# Designing a minibinder against a Paraburkholderia DNA cytosine methyltransferase

The surface our binder covers is a short beta strand, the loops at either end of it, and a neighboring patch of hydrophobic side chains, several of them on helices. It belongs to a DNA cytosine methyltransferase from Paraburkholderia, and our sequence may be only part of that protein.

Target sequence: MSPVDFSFQLNTIELFAGVGGFRLGLDRVHGSPFRVTLSNQFEPARKVQHASNVYRARWTGDVHLNEDIAQVLASEAGRAAIRNAVPDVVVGGFPCQ

Starting minibinder, 71 residues: DRILIVAFSFPDEDGDIHTVVVPFPRDDDRSHSATFQIDDDIVIKVRFTRGRLTITKTVNGDTITIELELD

The two are predicted to dock like this:
């Protein structure tokens, strides 16, 4: 599916993105209309953010926030990034902690 | 007539994945909510009101809440 030629798109925010499993699943939907316009991944117990690094390497150039979601939501820049993603869909794995 | 779709997944204690999917109308001022009891210990609440999305996960009485302003 070519993302630039969609006649119909659903802007998608992916929270708690991990390595992008939810996004990979969405991309497999036949005729997938999902365009991830913002993603967020952060592991507070880890010094090196391996999952975020994998995500960014796979989808280069996307808006990806490797920050605690609470910090994203506490800042005007973070809140603006969410509004500017113009979401039609919000997905993710809700954290256990 | 626009719709916001919210979908979250989580594993249960056996490792099986559960997904909740909630469509919300975006073009009215009413509060819309849904509550899902996934098993005896896990409750998911999703609310959408005037552009604000609230997602609450409760596990054995311990609650995590996320609030997003989408508009």
């Amino acid at each position: 599916m070519s993302p630039v030629d969609f006649s119909f798109q659903l802007n998608t925010i992916e929270l708690f993105a991990g390595v992008g499993g939810f996004r990979l699943g969405l991309d497999r939907v036949h005729g997938s209309p999902f365009r991830v316009t913002l993603s967020n991944q952060f592991e507070p117990a880890r010094k090196v953010q391996h999952a975020s690094n994998v995500y960014r390497a796979r989808w280069t150039g996307d808006v990806h926030l490797n920050e605690d979601i609470a910090q994203v939501l506490a800042s005007e820049a973070g809140r603006a990034a969410i509004r500017n993603a113009v979401p039609d869909v919000v997905v993710g794995g809700f954290p256990c902690q | 007539d626009r719709i916001l779709i919210v979908a979250f997944s989580f594993p249960d204690e056996d490792g099986d994945i559960h997904t909740v999917v909630v469509p919300f109308p975006r073009d009215d001022d009413r509060s819309h909510s849904a509550t899902f009891q996934i098993d005896d210990d896990i409750v998911i609440k999703v609310r959408f009101t005037r552009g604000r999305l609230t997602i609450t996960k409760t596990v054995n009485g311990d609650t995590i809440t996320i609030e997003l302003e989408l508009d």

All the structures and binding effects here are predicted by computation, and none is measured.

At the start, the binder's first strand pairs with the target's strand: binder I5, A7 and S9 make backbone hydrogen bonds along target D88, V90, G92 and F94. Binder F8 lies among target F16, V90, V91, G92 and F94, and the binder's fifth and sixth strands add side-chain packing. Each candidate mutates the binder and is compared with the best design so far.

## 1. Candidate E69R

We begin with E69R, and the modelled interface deteriorates. On the sixth strand, the glutamate grazes target I82 and R83, while the arginine grazes only I82. A positive charge may be unwelcome near target R83, though the contacts are faint. We keep the glutamate.

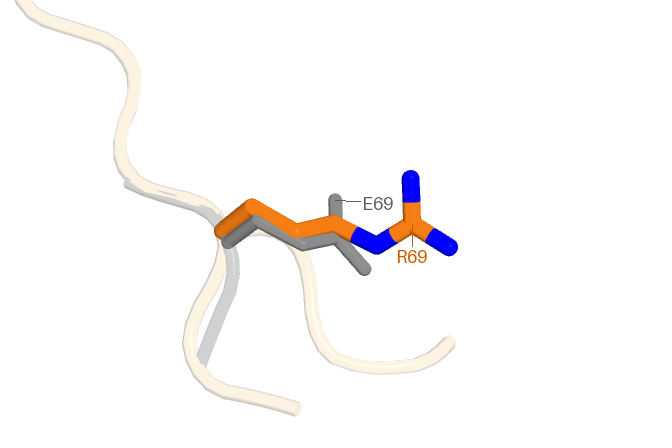
E69R, with the old side chain gray and the new one orange; target residues are blue in close-ups, but none is near enough to draw here. These views use one predicted model apiece and draw its polar contacts as dashes; only those that persist from model to model count as bonds in the text.

## 2. Candidate D62V

D62V is computed to be neutral. Neither aspartate nor valine makes lasting contact with the target from this sixth-strand position, so the new hydrophobic group appears to have no partner. We leave it out.

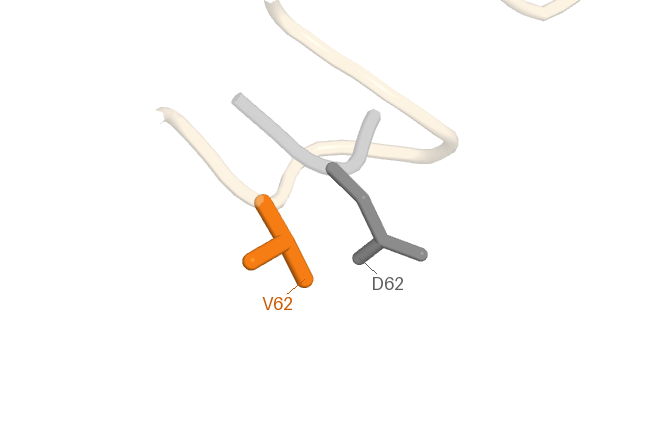
D62V, with no target residue near enough to draw.

## 3. Candidate D71W

With D71W, the modelled interface is essentially unchanged. The binder's last residue only brushes target R83, as either aspartate or tryptophan. A large ring seems to offer little unless it can be buried, and the aspartate stays.

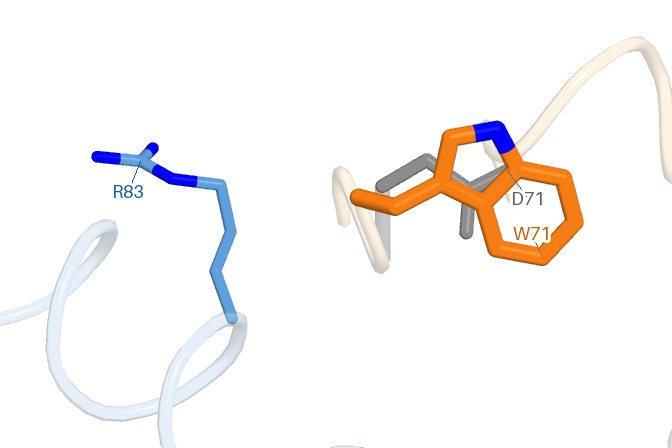
D71W beside target R83.

## 4. Candidate I3L+A7P+I55Q

I3L+A7P+I55Q is computed to be strongly unfavorable. The binder can no longer be placed reliably, so we reason from the old contacts. Binder I3 skims target D88, binder I55 rests on target F94, and binder A7 makes backbone hydrogen bonds with target V90 and G92.

Proline has no amide hydrogen to donate, so it probably breaks the strand pairing. Glutamine also makes a packing position polar, however, and we cannot separate the effects. All three mutations are dropped.

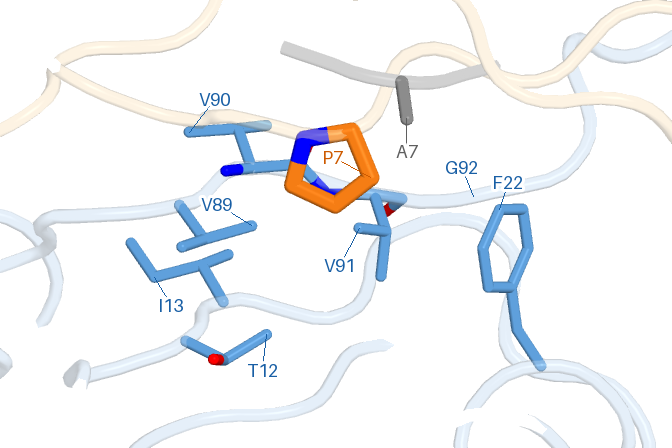
A7P laid onto the earlier design's pose, with target T12, I13, F22, V89, V90, V91 and G92.

## 5. Candidate R26P

Next comes R26P, and the modelled interface deteriorates sharply. From a binder loop, the arginine hydrogen-bonds to the backbone of target P87, whereas proline holds no contact. Elsewhere, binder L4 leaves target D88, and binder L68 trades target I82 for L73. Losing the bond, stiffening the loop, or both may shift how the binder sits. We retain the arginine.

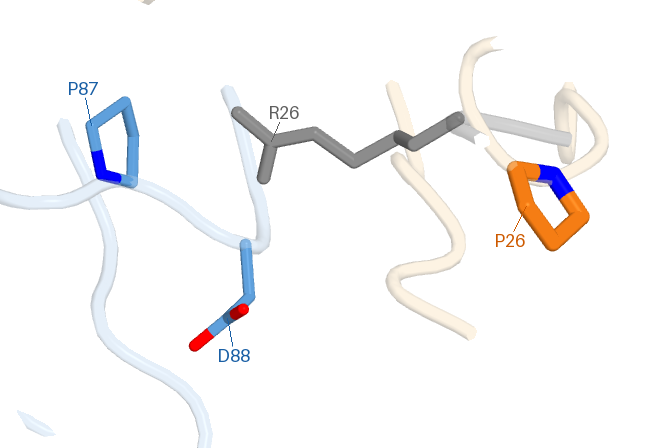
R26P with target P87 and D88.

## 6. Candidate F8Y+L68E

The pair F8Y+L68E is computed to be highly unfavorable, and no dependable binding arrangement emerges. Beforehand, binder F8 nestles among target F16, V90 and F94, while binder L68 leans on target L15 and I82. Each mutation brings a polar group into nonpolar surroundings, where shedding water is costly. Either could be responsible, and neither is kept.

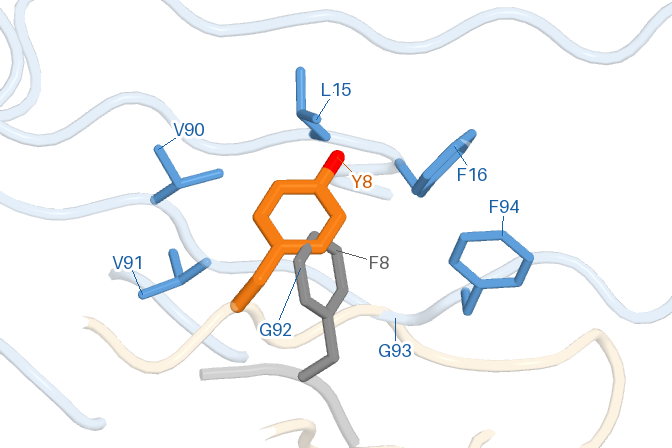
F8Y laid onto the earlier design's pose, with target L15, F16 and V90 through F94.

## 7. Candidate A7K

With A7K, the modelled interface deteriorates severely. The backbone bonds to target V90 and G92 survive, and the lysine reaches target F22. But binder L68 loses target L15 and I82, meeting L73 instead. Accommodating a long, charged side chain on the paired strand may disturb packing farther away, so we stay with alanine.

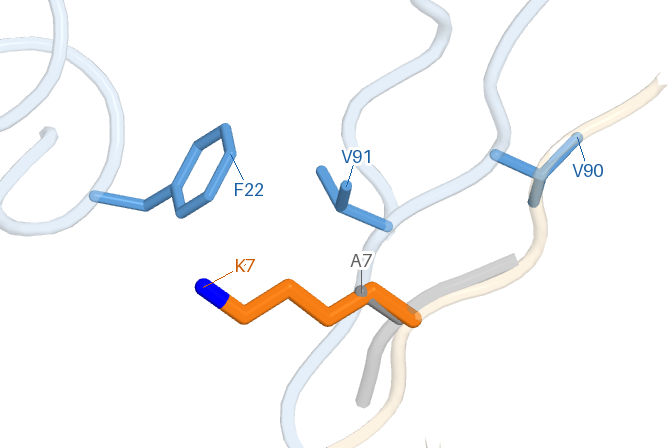
A7K with target F22, V90 and V91.

## 8. Candidate R2S+F8Y

R2S+F8Y is computed to be very unfavorable, leaving the binder's placement uncertain. Binder R2, in the opening loop, has no persistent target contact in this design, so suspicion falls on the tyrosine, which candidate 6 shares. Its hydroxyl may lack a hydrogen-bond partner in the pocket by target F16 and F94. That remains an inference, since F8Y is not tested alone. We discard both mutations.

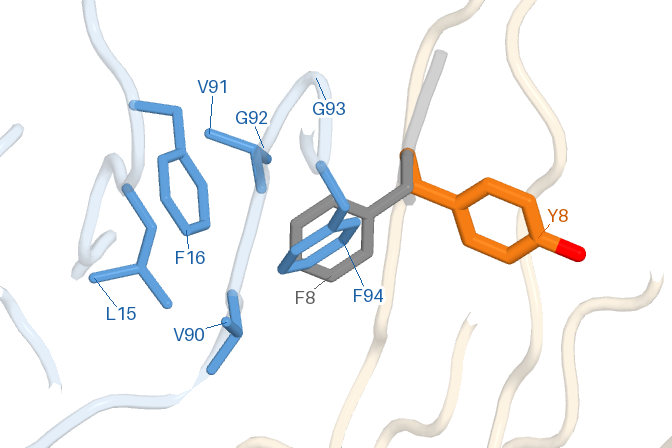
F8Y among target L15, F16 and V90 through F94.

## 9. Candidate I55R+E67L+L70F

Now take I55R+E67L+L70F: the modelled interface deteriorates greatly. Originally, binder I55 covers target F94, binder E67 just reaches target L73, and binder L70 sits against target P87. The mutated complex is too uncertain to supply new contacts. Charge at position 55 or crowding at position 70 could explain the result, and none of these mutations goes forward.

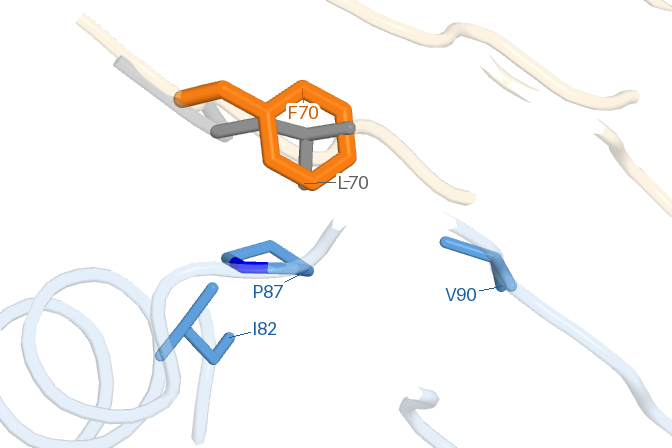
L70F with target I82, P87 and V90.

## 10. Candidate S9D

With S9D, the modelled interface improves. Like serine, this first-strand aspartate lies against target F22 and makes backbone bonds with target G92 and F94. The visible difference is next door, where binder F8 now also meets target L15. The ring may be better seated, though the contacts do not tell us why aspartate would cause that. S9D joins the best design so far.

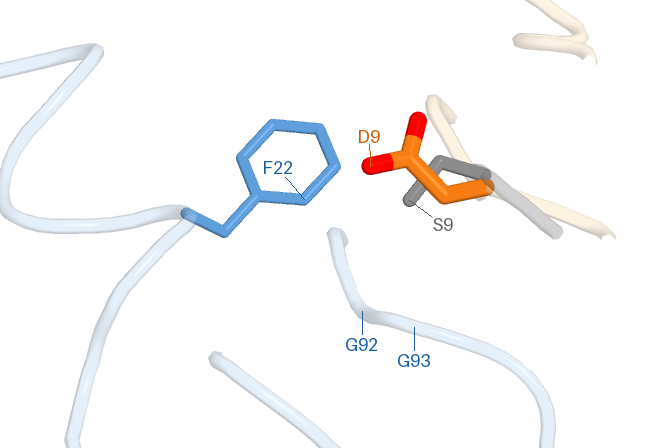
S9D with target F22, G92 and G93.

## 11. Candidate F8V+L53Y+L70F

F8V+L53Y+L70F is computed to be strongly unfavorable, and no trustworthy complex results. Valine is probably too short to span target L15, F16 and F94 as binder F8 does. Meanwhile, bulkier rings replace the binder leucines that lie on target V90 and P87. A cavity, crowding or both may be involved, and we set the candidate aside.

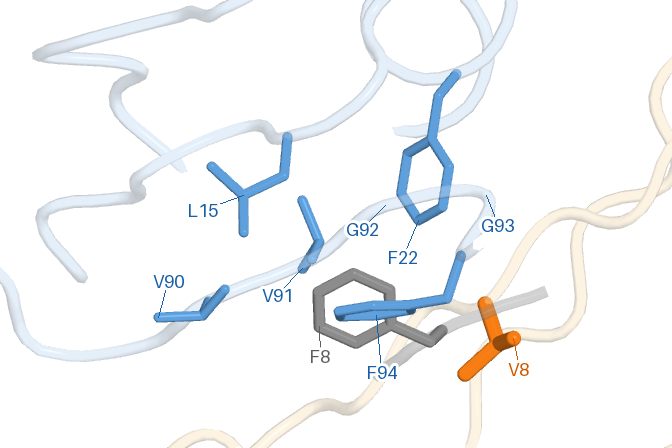
F8V with target L15, F22 and V90 through F94.

## 12. Candidate V6M+E67M

V6M+E67M leaves the modelled interface about where it was. Before and after, binder position 6 has only glancing contact with target V90, as does binder position 67 with target L73. The flexible methionines apparently find no extra packing from these strand positions, and we adopt neither.

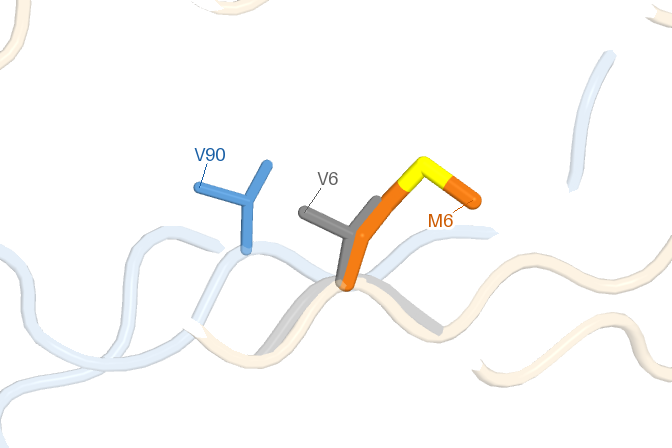
V6M beside target V90.

## 13. Candidate F8L+L53E

Under F8L+L53E, the modelled interface deteriorates drastically, and the binder has no reliable position. Leucine keeps position 8 hydrophobic but gives up the broad ring between target F16 and F94. Glutamate puts a charge where binder L53 covers target V90. Both are plausible costs, and both mutations are left behind.

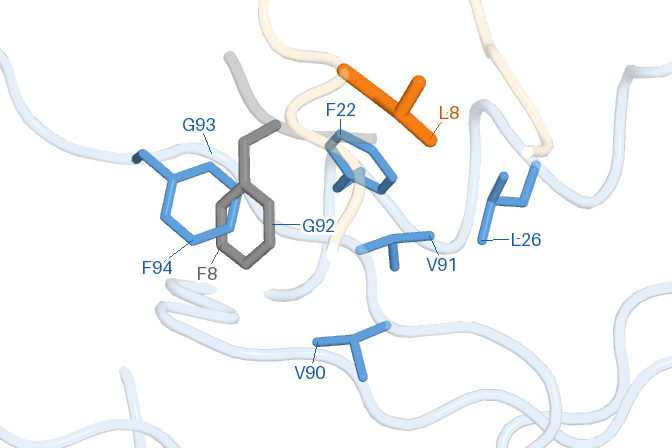
F8L with target F22, L26 and V90 through F94.

## 14. Candidate F8W+K57E

F8W+K57E is computed to be favorable. Tryptophan keeps the contacts with target L15, F16, V91, G92 and F94, exchanging V90 for G93. On the fifth strand, glutamate rests on target F94 as lysine did, but hydrogen-bonds to target Q97 in place of the backbone of P95 and C96.

The surroundings adjust too. Binder V59 gains target Q97, and binder I66 gains target I69 and L73. In exchange, binder D9 loses its backbone bond to target F94, and binder F10 and P11 leave target F94 and C96, respectively. The larger ring may fill the pocket better, but we cannot credit either mutation alone. We carry both forward with S9D.

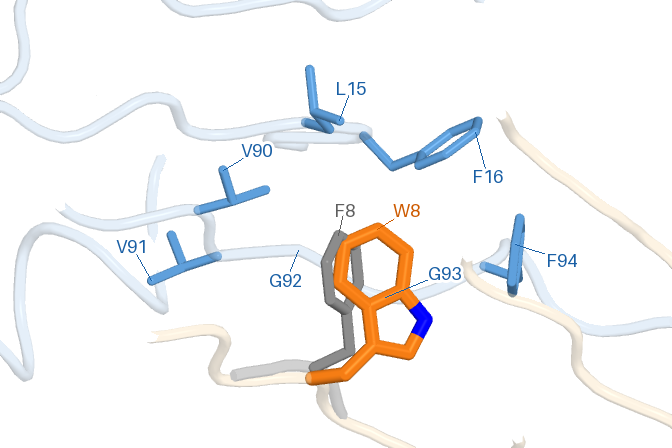
F8W among target L15, F16 and V90 through F94.

## 15. Candidate I5V+W8N+T19V

For I5V+W8N+T19V, the modelled interface deteriorates steeply. Asparagine abandons the tryptophan's broad packing, instead touching target F22 and making a backbone bond with target G92. Binder position 5 loses its bonds to target D88 and V90 and its packing against V89, all of which pass to binder L4. That suggests the strand has slipped by one residue.

Binder A7 also loses target F22 and its bond to V90, binder R2 loses a salt bridge to target D88, and binder position 19 no longer grazes target F22. Removing the aromatic anchor may permit the slip, though the other mutations could contribute. We keep none of them.

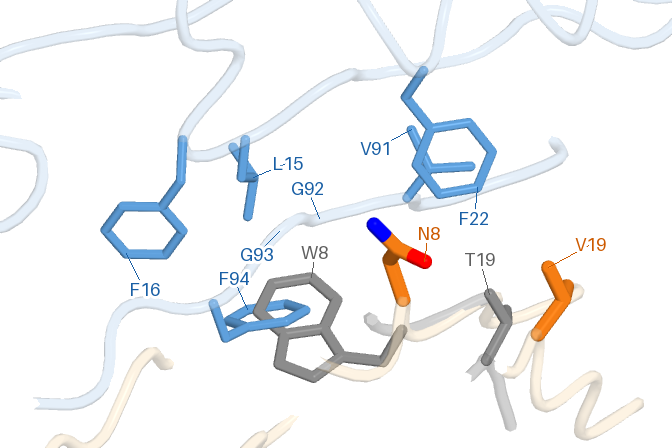
W8N+T19V with target L15, F16, F22 and V91 through F94.

## 16. Candidate I64Q

I64Q is computed to make little difference. On the sixth strand, glutamine preserves the packing against target F94 and Q97 and adds a hydrogen bond to the backbone of target P95. That bond may only repay the cost of taking the amide out of water. The best design so far stays as it is.

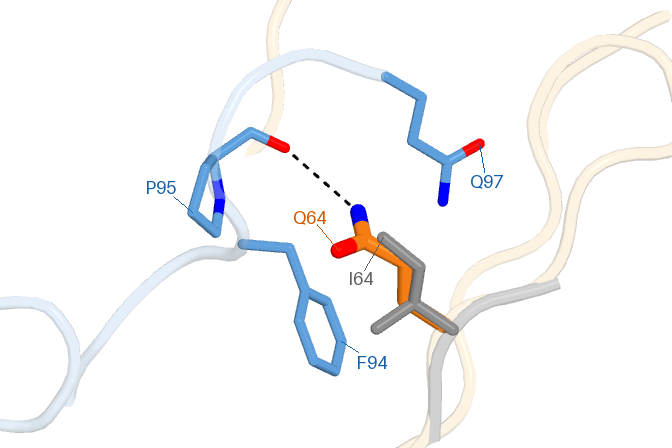
I64Q with target F94, P95 and Q97.

## 17. Candidate D1G+R30E+I64Q

With D1G+R30E+I64Q, the modelled interface improves. Glycine at the binder's tip makes a backbone hydrogen bond to target D88, where aspartate had no stable contact, although binder R2 loses its salt bridge there. Binder loop position 30 stays unengaged. Binder position 64 keeps target F94, but it and binder V59 both lose target Q97.

Since I64Q alone is neutral, the gain probably involves the other mutations, perhaps through removing a negative charge near target D88. The contacts do not settle this. All three are kept.

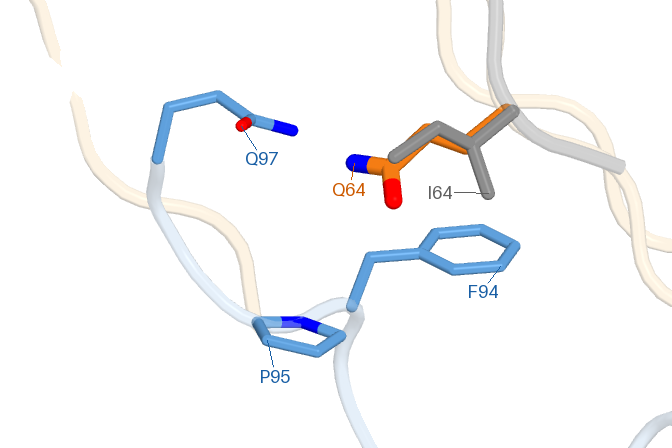
I64Q beside target F94, P95 and Q97.

## The best design and what this target wants

The best design overall carries D1G+F8W+S9D+R30E+K57E+I64Q. Its modelled interface is greatly improved over the start and is predicted with confidence.

Final sequence: GRILIVAWDFPDEDGDIHTVVVPFPRDDDESHSATFQIDDDIVIKVRFTRGRLTITETVNGDTQTIELELD

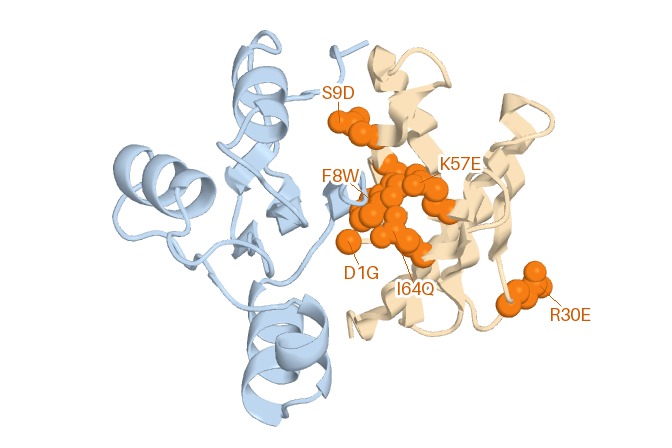
The whole final complex, with the target pale blue, the binder pale orange, and side chains that differ from the start as orange spheres.

So what does this target want? The predictions favor a binder strand paired along target D88 through G92, with isoleucine at binder position 5, a small alanine at 7 and aspartate at 9. At binder position 8, they favor phenylalanine or tryptophan, reaching target L15, F16 and F94. Candidates with tyrosine, valine, leucine or asparagine there all fare far worse, though always alongside other mutations.

Around that anchor, the favored designs keep aliphatic side chains: binder L53 on target V90, binder I55 on target F94, binder I66 and L68 over target L15, F16 and L73, and binder L70 on target P87. They also keep binder R26 bonded to the backbone of target P87. Polar side chains fit at binder positions 57 and 64, while extra hydrophobic surface at 6, 62, 67 or 71 brings no computed gain.

The predictions argue against proline or lysine at binder position 7, proline at 26 and arginine at 69. Less directly, they argue against charged or polar side chains at 53, 55 and 68, where the binder covers the target's hydrophobic surface.